# Minibinder mutants against the probable phosphatase TTE1963

The target was the probable phosphatase TTE1963 from Caldanaerobacter subterraneus subsp. tengcongensis.

Target sequence: MKGRMKLRLVLDTHTHTIASGHAFSTIIENAREAFRKGLQLICITDHGPEMPGGPHIYYFGNLKVIPEKIEGVEILKGVEANIMDEEGRIDLPERILKKLDIVIASLHDECFEPSEDVERNTKALINAIKNPYVDIIGHPGNPIYPIDIERVLEAAKEYGKFIEINNSSFVTSRRGSEKICPIIAGKAKEMGVRVAVGSDAHICFDVGRFDEAIRLLEDINMPEELVLNTSVDKVKQYLQEKRKRIGGGQNSWN

Starting minibinder, the initial reference: GRAEQIRQIQELLRKLAAAYPRNEAAYARYRYQLAHGSEAQRKKADREFRRALYAVLYLLFRLMKKTEKWGFVRLNARLNKLMAKVNRDFPY

Predicted complex (target, then binder):
């Protein structure tokens, strides 16, 4: 043992259900697997409505019927929102976003055309980071969206937002990410940018599957204080700070 | 049609053929500056290598998607092998 810290992750920020259209488990099945794996909290973060097969905005408007805990696991209500353009617009309106606990914003080729234009892709992510309702930038290492990594991380730090370390990017999704994700994580460490680990589970058995993300973070000796997933209290504190920011800057949407 | 598909693949292949040696050169400069450069020289070489690496990965992914979609099975298999080679040859 080289005396470096071992990460123990107690929550999953990125899970999908049948509502996403290409995932195959219910919220209850996800919670059961989370409990079995010793997780204390999961976020239900189905794709936004512009993803083919994704849920209508009505789904997101009614998440309040989900209890705060299922099978002993705390449930945060969220979305993996699709970034739709260079201006960072996402596919849910403010009136729905204000009802959610947590918002991931991601680039997906179904919603944002792949391009080698680094400035366009970088602007899209930075503008999403500036959105007060957006909390996490999802799987930013996808090589079909080349970015200026330092500029995105600078914005994430300035606006107090998380960069996702997505486990499925190393296993099944977004070929080439396995080369870029370590670069992003290393720069996040250097710059003091916080990260959130997500399984990106599309079947309940993958909830809490973090083995590749943990390997990466341990290999670079990522400080535990920069990793959201190591305590539920970190998430609760972040959400309190989010409510203060949004409440202090309340817009007149009502 | 098939002729337009081939044209698009050939254009991407020409771009890849140009991008790959640029990535090799950028990687070599990055390794040199890691060992010998000032902090400013290392940062510049790092950014140039990342840009070159992105170009190769982007083109490979685009080619793999199109060759899969359009049924260029042998070329798709060779592109998958090339992706694996890129992962081995340019350790960050």

All structures and binding effects were computed, and none was tested by experiment.

## The central patch and its borders

The Y58N mutant was predicted to lose much of its affinity for the target. On binder helix 2, Tyr58 had rested against target Ser115, Glu116 and Ile144. Asparagine instead hydrogen-bonded to the backbone of target Pro143 and Ile144, while binder Arg62 gained a salt bridge to target Glu116. These polar links apparently could not replace the broad surface of a ring.

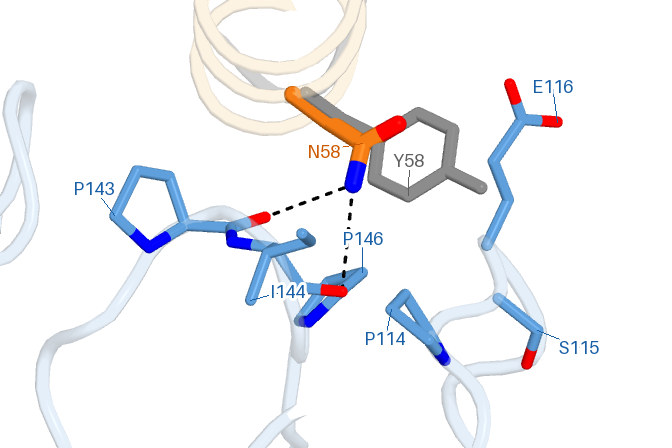
Y58N, with the old side chain in gray, the new one in orange, and target residues including Ser115, Glu116, Pro143 and Ile144 in blue. Dashes in these pictures mark polar contacts in a single prediction; the text goes by what most predictions agree on, which may be fewer bonds.

M83W, compared with the reference, gave far weaker predicted binding. Met83, on binder helix 3, had lain against target loop residues Arg175 and Gly176. The mutant could not be placed reliably on the target, so its contacts were unknown. A bulky, rigid indole may have fitted poorly where flexible methionine had sat.

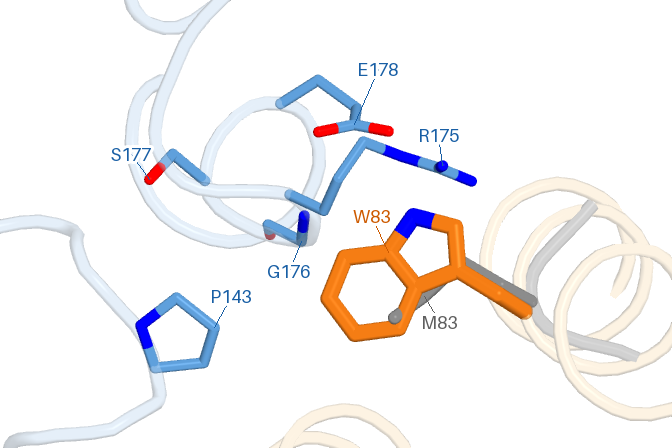
M83W superimposed on the reference pose, near target Arg175, Gly176 and Glu178.

In the model, Y54F+Y58F rendered the binder less sticky toward the target. Both mutations removed a hydroxyl from helix 2. Binder residue 54 kept target Ile180 but exchanged Pro143 and Pro146 for Ile149 and Ile183, while residue 58 kept its partners and added Pro146. Binder Met83 also lost contact with target Arg175 and Gly176. This pair alone could not show which hydroxyl mattered.

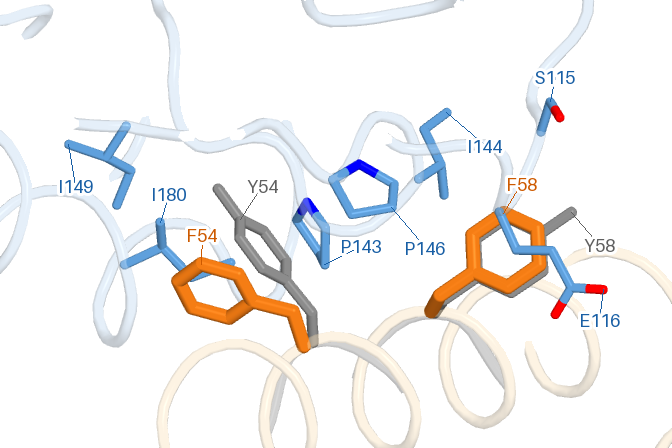
Y54F+Y58F among target Ser115, Glu116, Ile144, Pro146, Ile149 and Ile180.

R50F left the design a weaker predicted binder. Arg50, on binder helix 2, had formed a salt bridge with target Glu150 and touched Ile183, though it lay near the like-charged Lys187. Phenylalanine met target Ile149 and Ile183 but gave up that bridge, and binder Asp46 lost its own to Lys187. The ring's added nonpolar contact seemingly did not offset the disturbance around it.

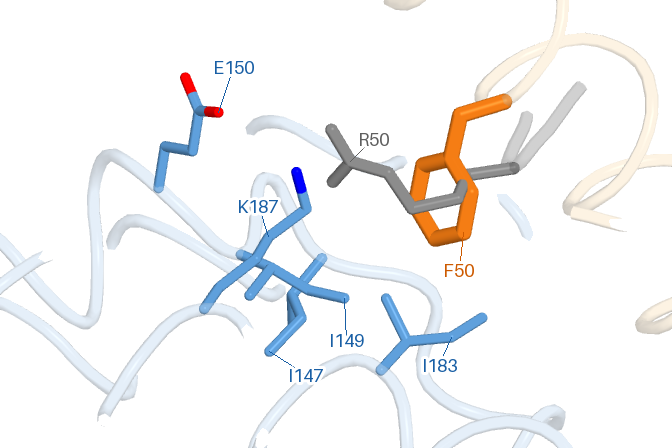
R50F beside target Ile149, Glu150, Ile183 and Lys187.

The P91Y mutant was expected to suffer a large loss of affinity. In the binder's C-terminal loop, proline and tyrosine alike only grazed target Lys179, so the contacts did not explain the result. One possibility is that proline's restricted backbone helped hold the loop in shape.

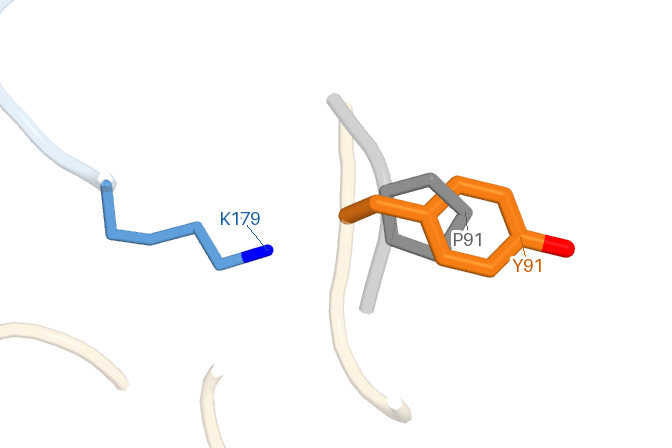
P91Y next to target Lys179.

With L57T, computed binding was far weaker than that of the reference. Leu57, on binder helix 2, had nestled among target Pro143, Lys179 and Ile180. Threonine reached only Pro143, and binder Met83 lost contact with target Arg175. The shorter, more polar side chain probably underfilled this nonpolar site, and threonine also tends to suit helices less well than leucine.

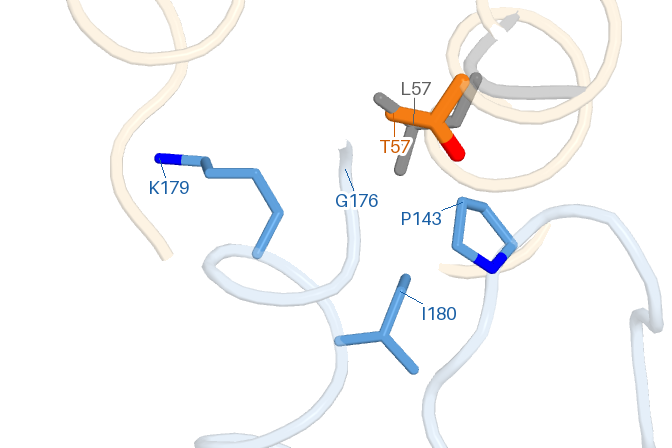
L57T facing target Pro143, Lys179 and Ile180.

As modeled, Y54F alone made the binder hold the target less tightly. Phenylalanine retained the tyrosine's contacts with target Pro143, Pro146 and Ile180 and added Ile147 and Ile149. On helix 3, however, binder Asn87 lost its hydrogen bond to target Glu178, and binder Met83 parted from target Gly176. Wider nonpolar contact thus brought no net benefit, suggesting that a polar group was useful at position 54.

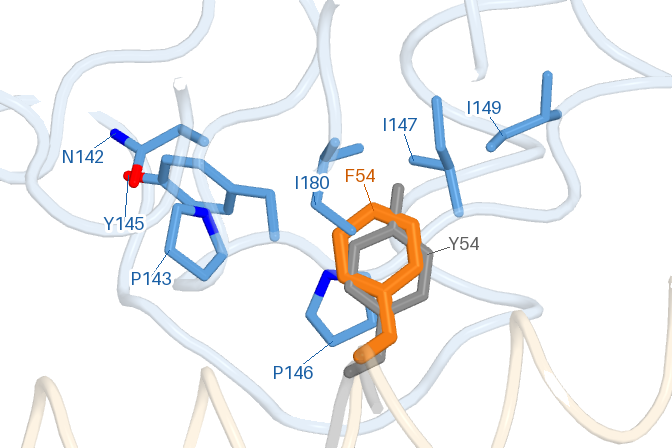
Y54F surrounded by target Pro143, Pro146, Ile147, Ile149 and Ile180.

## The target loops around Arg175 and Ile144

N80E left the design an about equally good binder in the prediction, and was not kept. On binder helix 3, a hydrogen bond to target Arg175 became a salt bridge. Meanwhile the bridge between binder Lys65 and target Asp109 disappeared. Glutamate complemented the arginine's charge, but a neutral hydrogen-bonding partner appeared to serve as well.

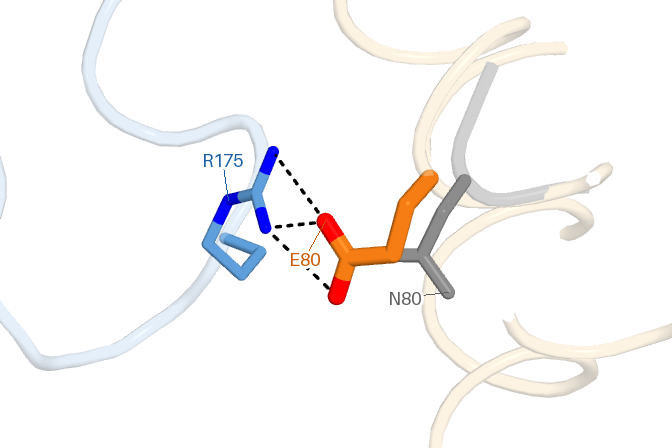
N80E opposite target Arg175.

The Y54L+M83L mutant was predicted to lose affinity sharply. Binder Tyr54 had contacted target Pro143, Pro146 and Ile180, and binder Met83 had met target Arg175 and Gly176. With leucine at both positions, no dependable binding arrangement emerged. Loss of polarity at position 54 may have contributed, but the effects of the two mutations could not be separated.

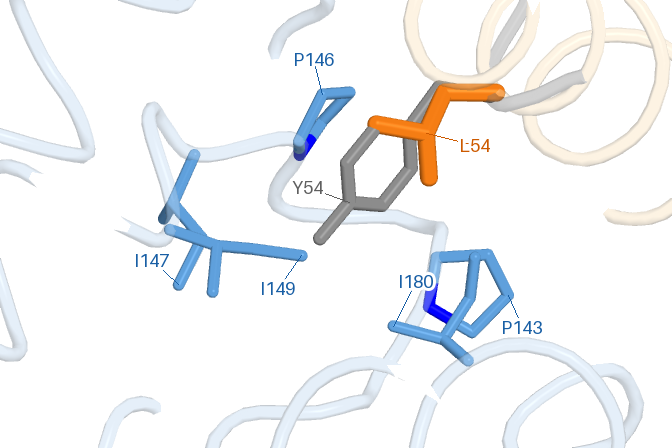
Y54L from the double mutant, overlaid on the reference pose near target Pro143, Pro146 and Ile180.

Y58F alone was about equivalent to the reference in predicted binding, so the starting design stayed in place. Phenylalanine covered target Ser115, Glu116 and Ile144 just as tyrosine had. Together with Y58N, this suggested that the ring mattered and its hydroxyl was dispensable. It also pointed to Y54F as the likely liability in Y54F+Y58F.

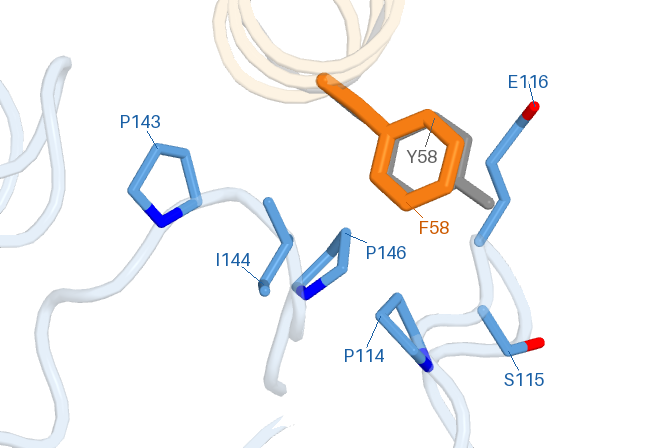
Y58F against target Ser115, Glu116 and Ile144.

In the model, F61V rendered the binder far stickier toward the target, and this mutant became the reference. Phe61, on binder helix 2, had touched target Ile144 and Arg175, whereas valine touched only Ile144. The lost contact did not itself explain the gain. The ring may have crowded the space between the two target loops, which a compact nonpolar side chain could occupy more comfortably.

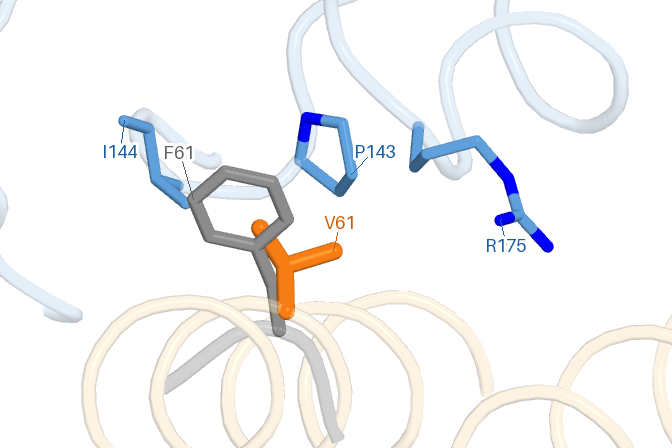
F61V near target Pro143, Ile144 and Arg175.

## The target helices and the adjoining Ile147 backbone

L53P+F90M left the design a far weaker predicted binder than the F61V reference. Binder Leu53 had leaned on target Lys179, but proline made no lasting target contact. In the binder's terminal loop, Met90 preserved a backbone hydrogen bond to Lys179 and added side-chain contact. Binder Asp46 and Arg50 lost their salt bridges to target Lys187 and Glu150, respectively. Proline lacks a backbone amide hydrogen and plausibly distorted helix 2, although neither mutation was examined alone.

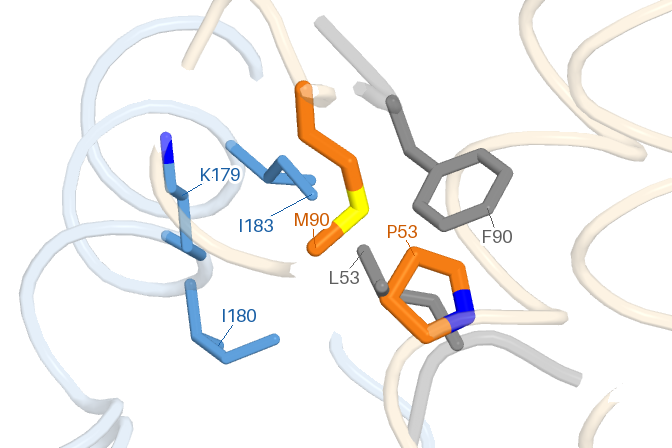
L53P+F90M around target Lys179, Ile180 and Ile183.

The Y54Q mutant was predicted to gain affinity, and the mutation joined F61V in the reference. Binder Tyr54 had lain against target Pro143, Pro146, Ile147 and Ile180. Glutamine stayed against Pro146 and formed a hydrogen bond to the Ile147 backbone. Satisfying that backbone group could explain why glutamine helped where phenylalanine had not. Binder Lys15 also gained a salt bridge to target Glu116, but this had appeared in several mutants with weaker predicted binding too.

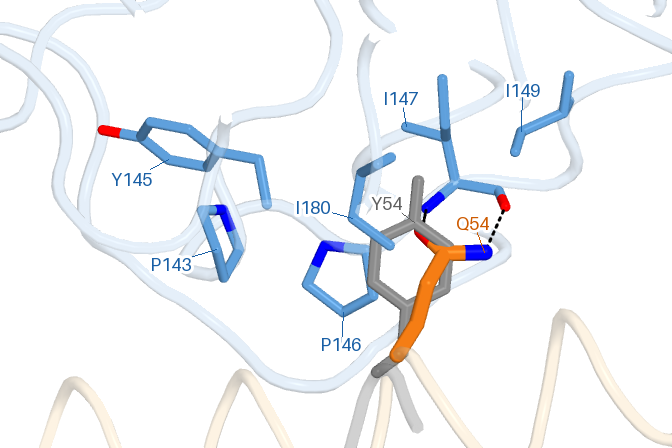
Y54Q beside target Pro143, Pro146, Ile147 and Ile180.

R50V+L59F, set against the reference, gave stronger computed binding, and both helix 2 mutations were carried forward. Binder Val50 kept contact with target Ile183 while shedding both the arginine's bridge to Glu150 and its closeness to the positive Lys187. Binder Phe59 reached target Glu116, where leucine had made no consistent target contact, and binder Arg62 came against target Ile144. Relief of charge repulsion, the new ring contact or both may have helped, so neither mutation could be credited alone.

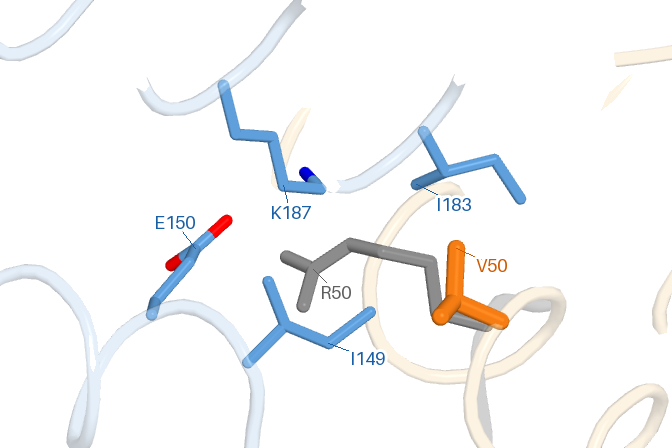
R50V from the double mutant, with target Glu150, Ile183 and Lys187.

## The Asp109–Glu116 stretch and the Gly176 edge

As modeled in this updated reference, Y58F made the binder about as sticky as before, and tyrosine was retained. The ring still met target Ser115, Glu116, Ile144 and Pro146, though no longer Pro114, and binder Arg62 lost contact with Ile144. The hydroxyl again appeared to contribute little.

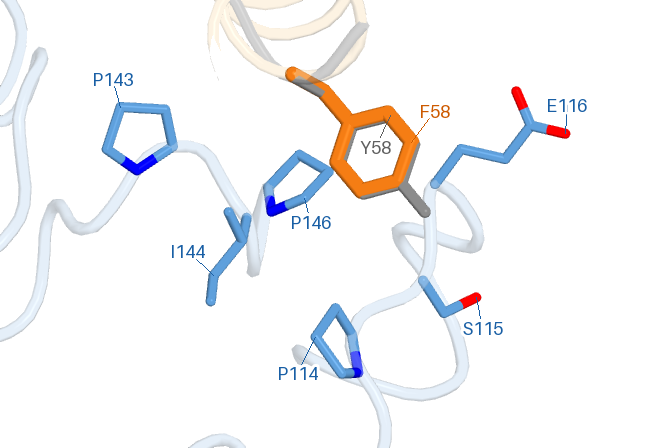
Y58F with target Pro114, Ser115, Glu116, Ile144 and Pro146.

K65F left predicted binding essentially unchanged and was not adopted. Lys65, on binder helix 2, had formed a salt bridge with target Asp109, whereas phenylalanine found no stable partner on the target. Binder Arg51 gained a bridge to target Asp148. That may have compensated, or the original bridge may have been worth little, as is common for charge pairs exposed to water.

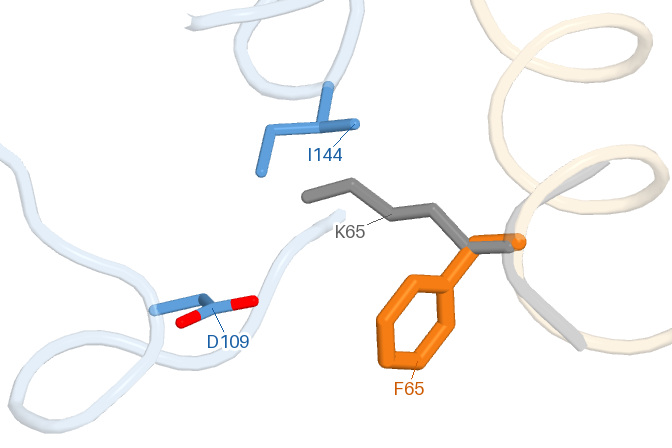
K65F near target Asp109 and Ile144.

The N76E+M83Y mutant was expected to keep roughly the affinity of the reference, and did not replace it. On binder helix 3, residue 76 had no persistent target contact in either form. Met83 by now only brushed target Arg175 and Gly176, while tyrosine lay against Gly176 and hydrogen-bonded to its backbone and to target Glu178. The bridge from binder Arg51 to target Asp148 also appeared. The new bonds may merely have repaid the cost of removing water from the polar groups.

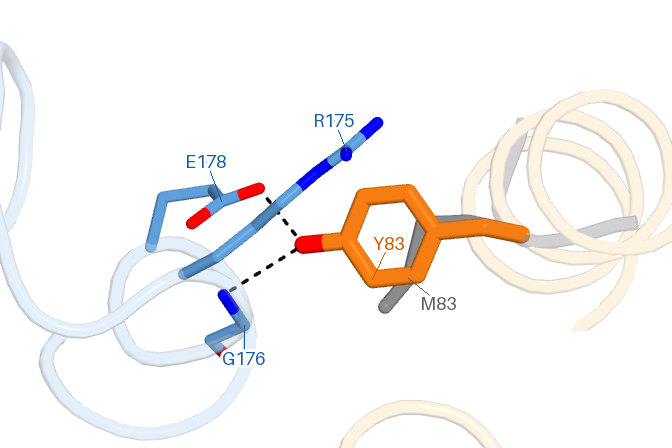
M83Y from the double mutant, beside target Arg175, Gly176 and Glu178.

## The interface as a whole

The best design carried R50V+Y54Q+L59F+F61V. It was predicted to bind far more strongly than the starting minibinder, and its interface was modeled with confidence.

Its sequence: GRAEQIRQIQELLRKLAAAYPRNEAAYARYRYQLAHGSEAQRKKADREFVRALQAVLYFLVRLMKKTEKWGFVRLNARLNKLMAKVNRDFPY

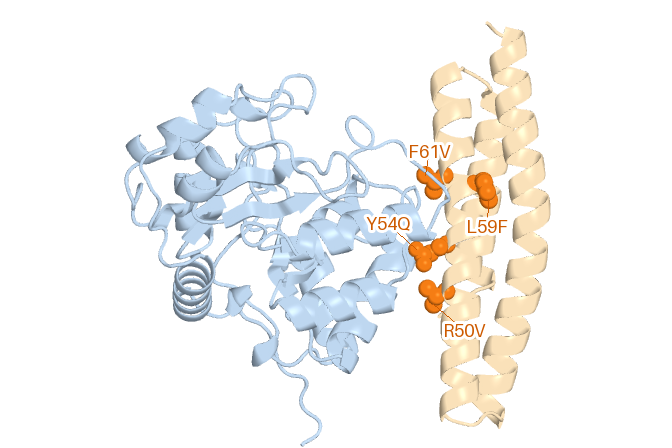
The whole final complex, with the target in pale blue, the binder in pale orange and the side chains of R50V+Y54Q+L59F+F61V as orange spheres.

The predictions favored an interface carried by binder helix 2, laid across the target's Pro143–Ile147 loop and the helix bearing Lys179, Ile180 and Ile183. At its center, they preferred a polar side chain able to bond to the target backbone at binder position 54, leucine's nonpolar reach at 57, an aromatic ring at 58 and a compact valine at 61. Valine at 50 and phenylalanine at 59 were favored as a pair. At the margins, binder position 80 accepted either asparagine or glutamate opposite target Arg175, and position 65 did not require a charge.

The predictions argued against phenylalanine at binder positions 50, 54 and 61, short polar residues at 57 and 58, tryptophan at 83 and tyrosine in place of Pro91. With less certainty, because each came in a double mutant, they also disfavored proline at 53 and leucine at 54. Overall, they favored matching side-chain size and polarity to each site over simply adding contacts.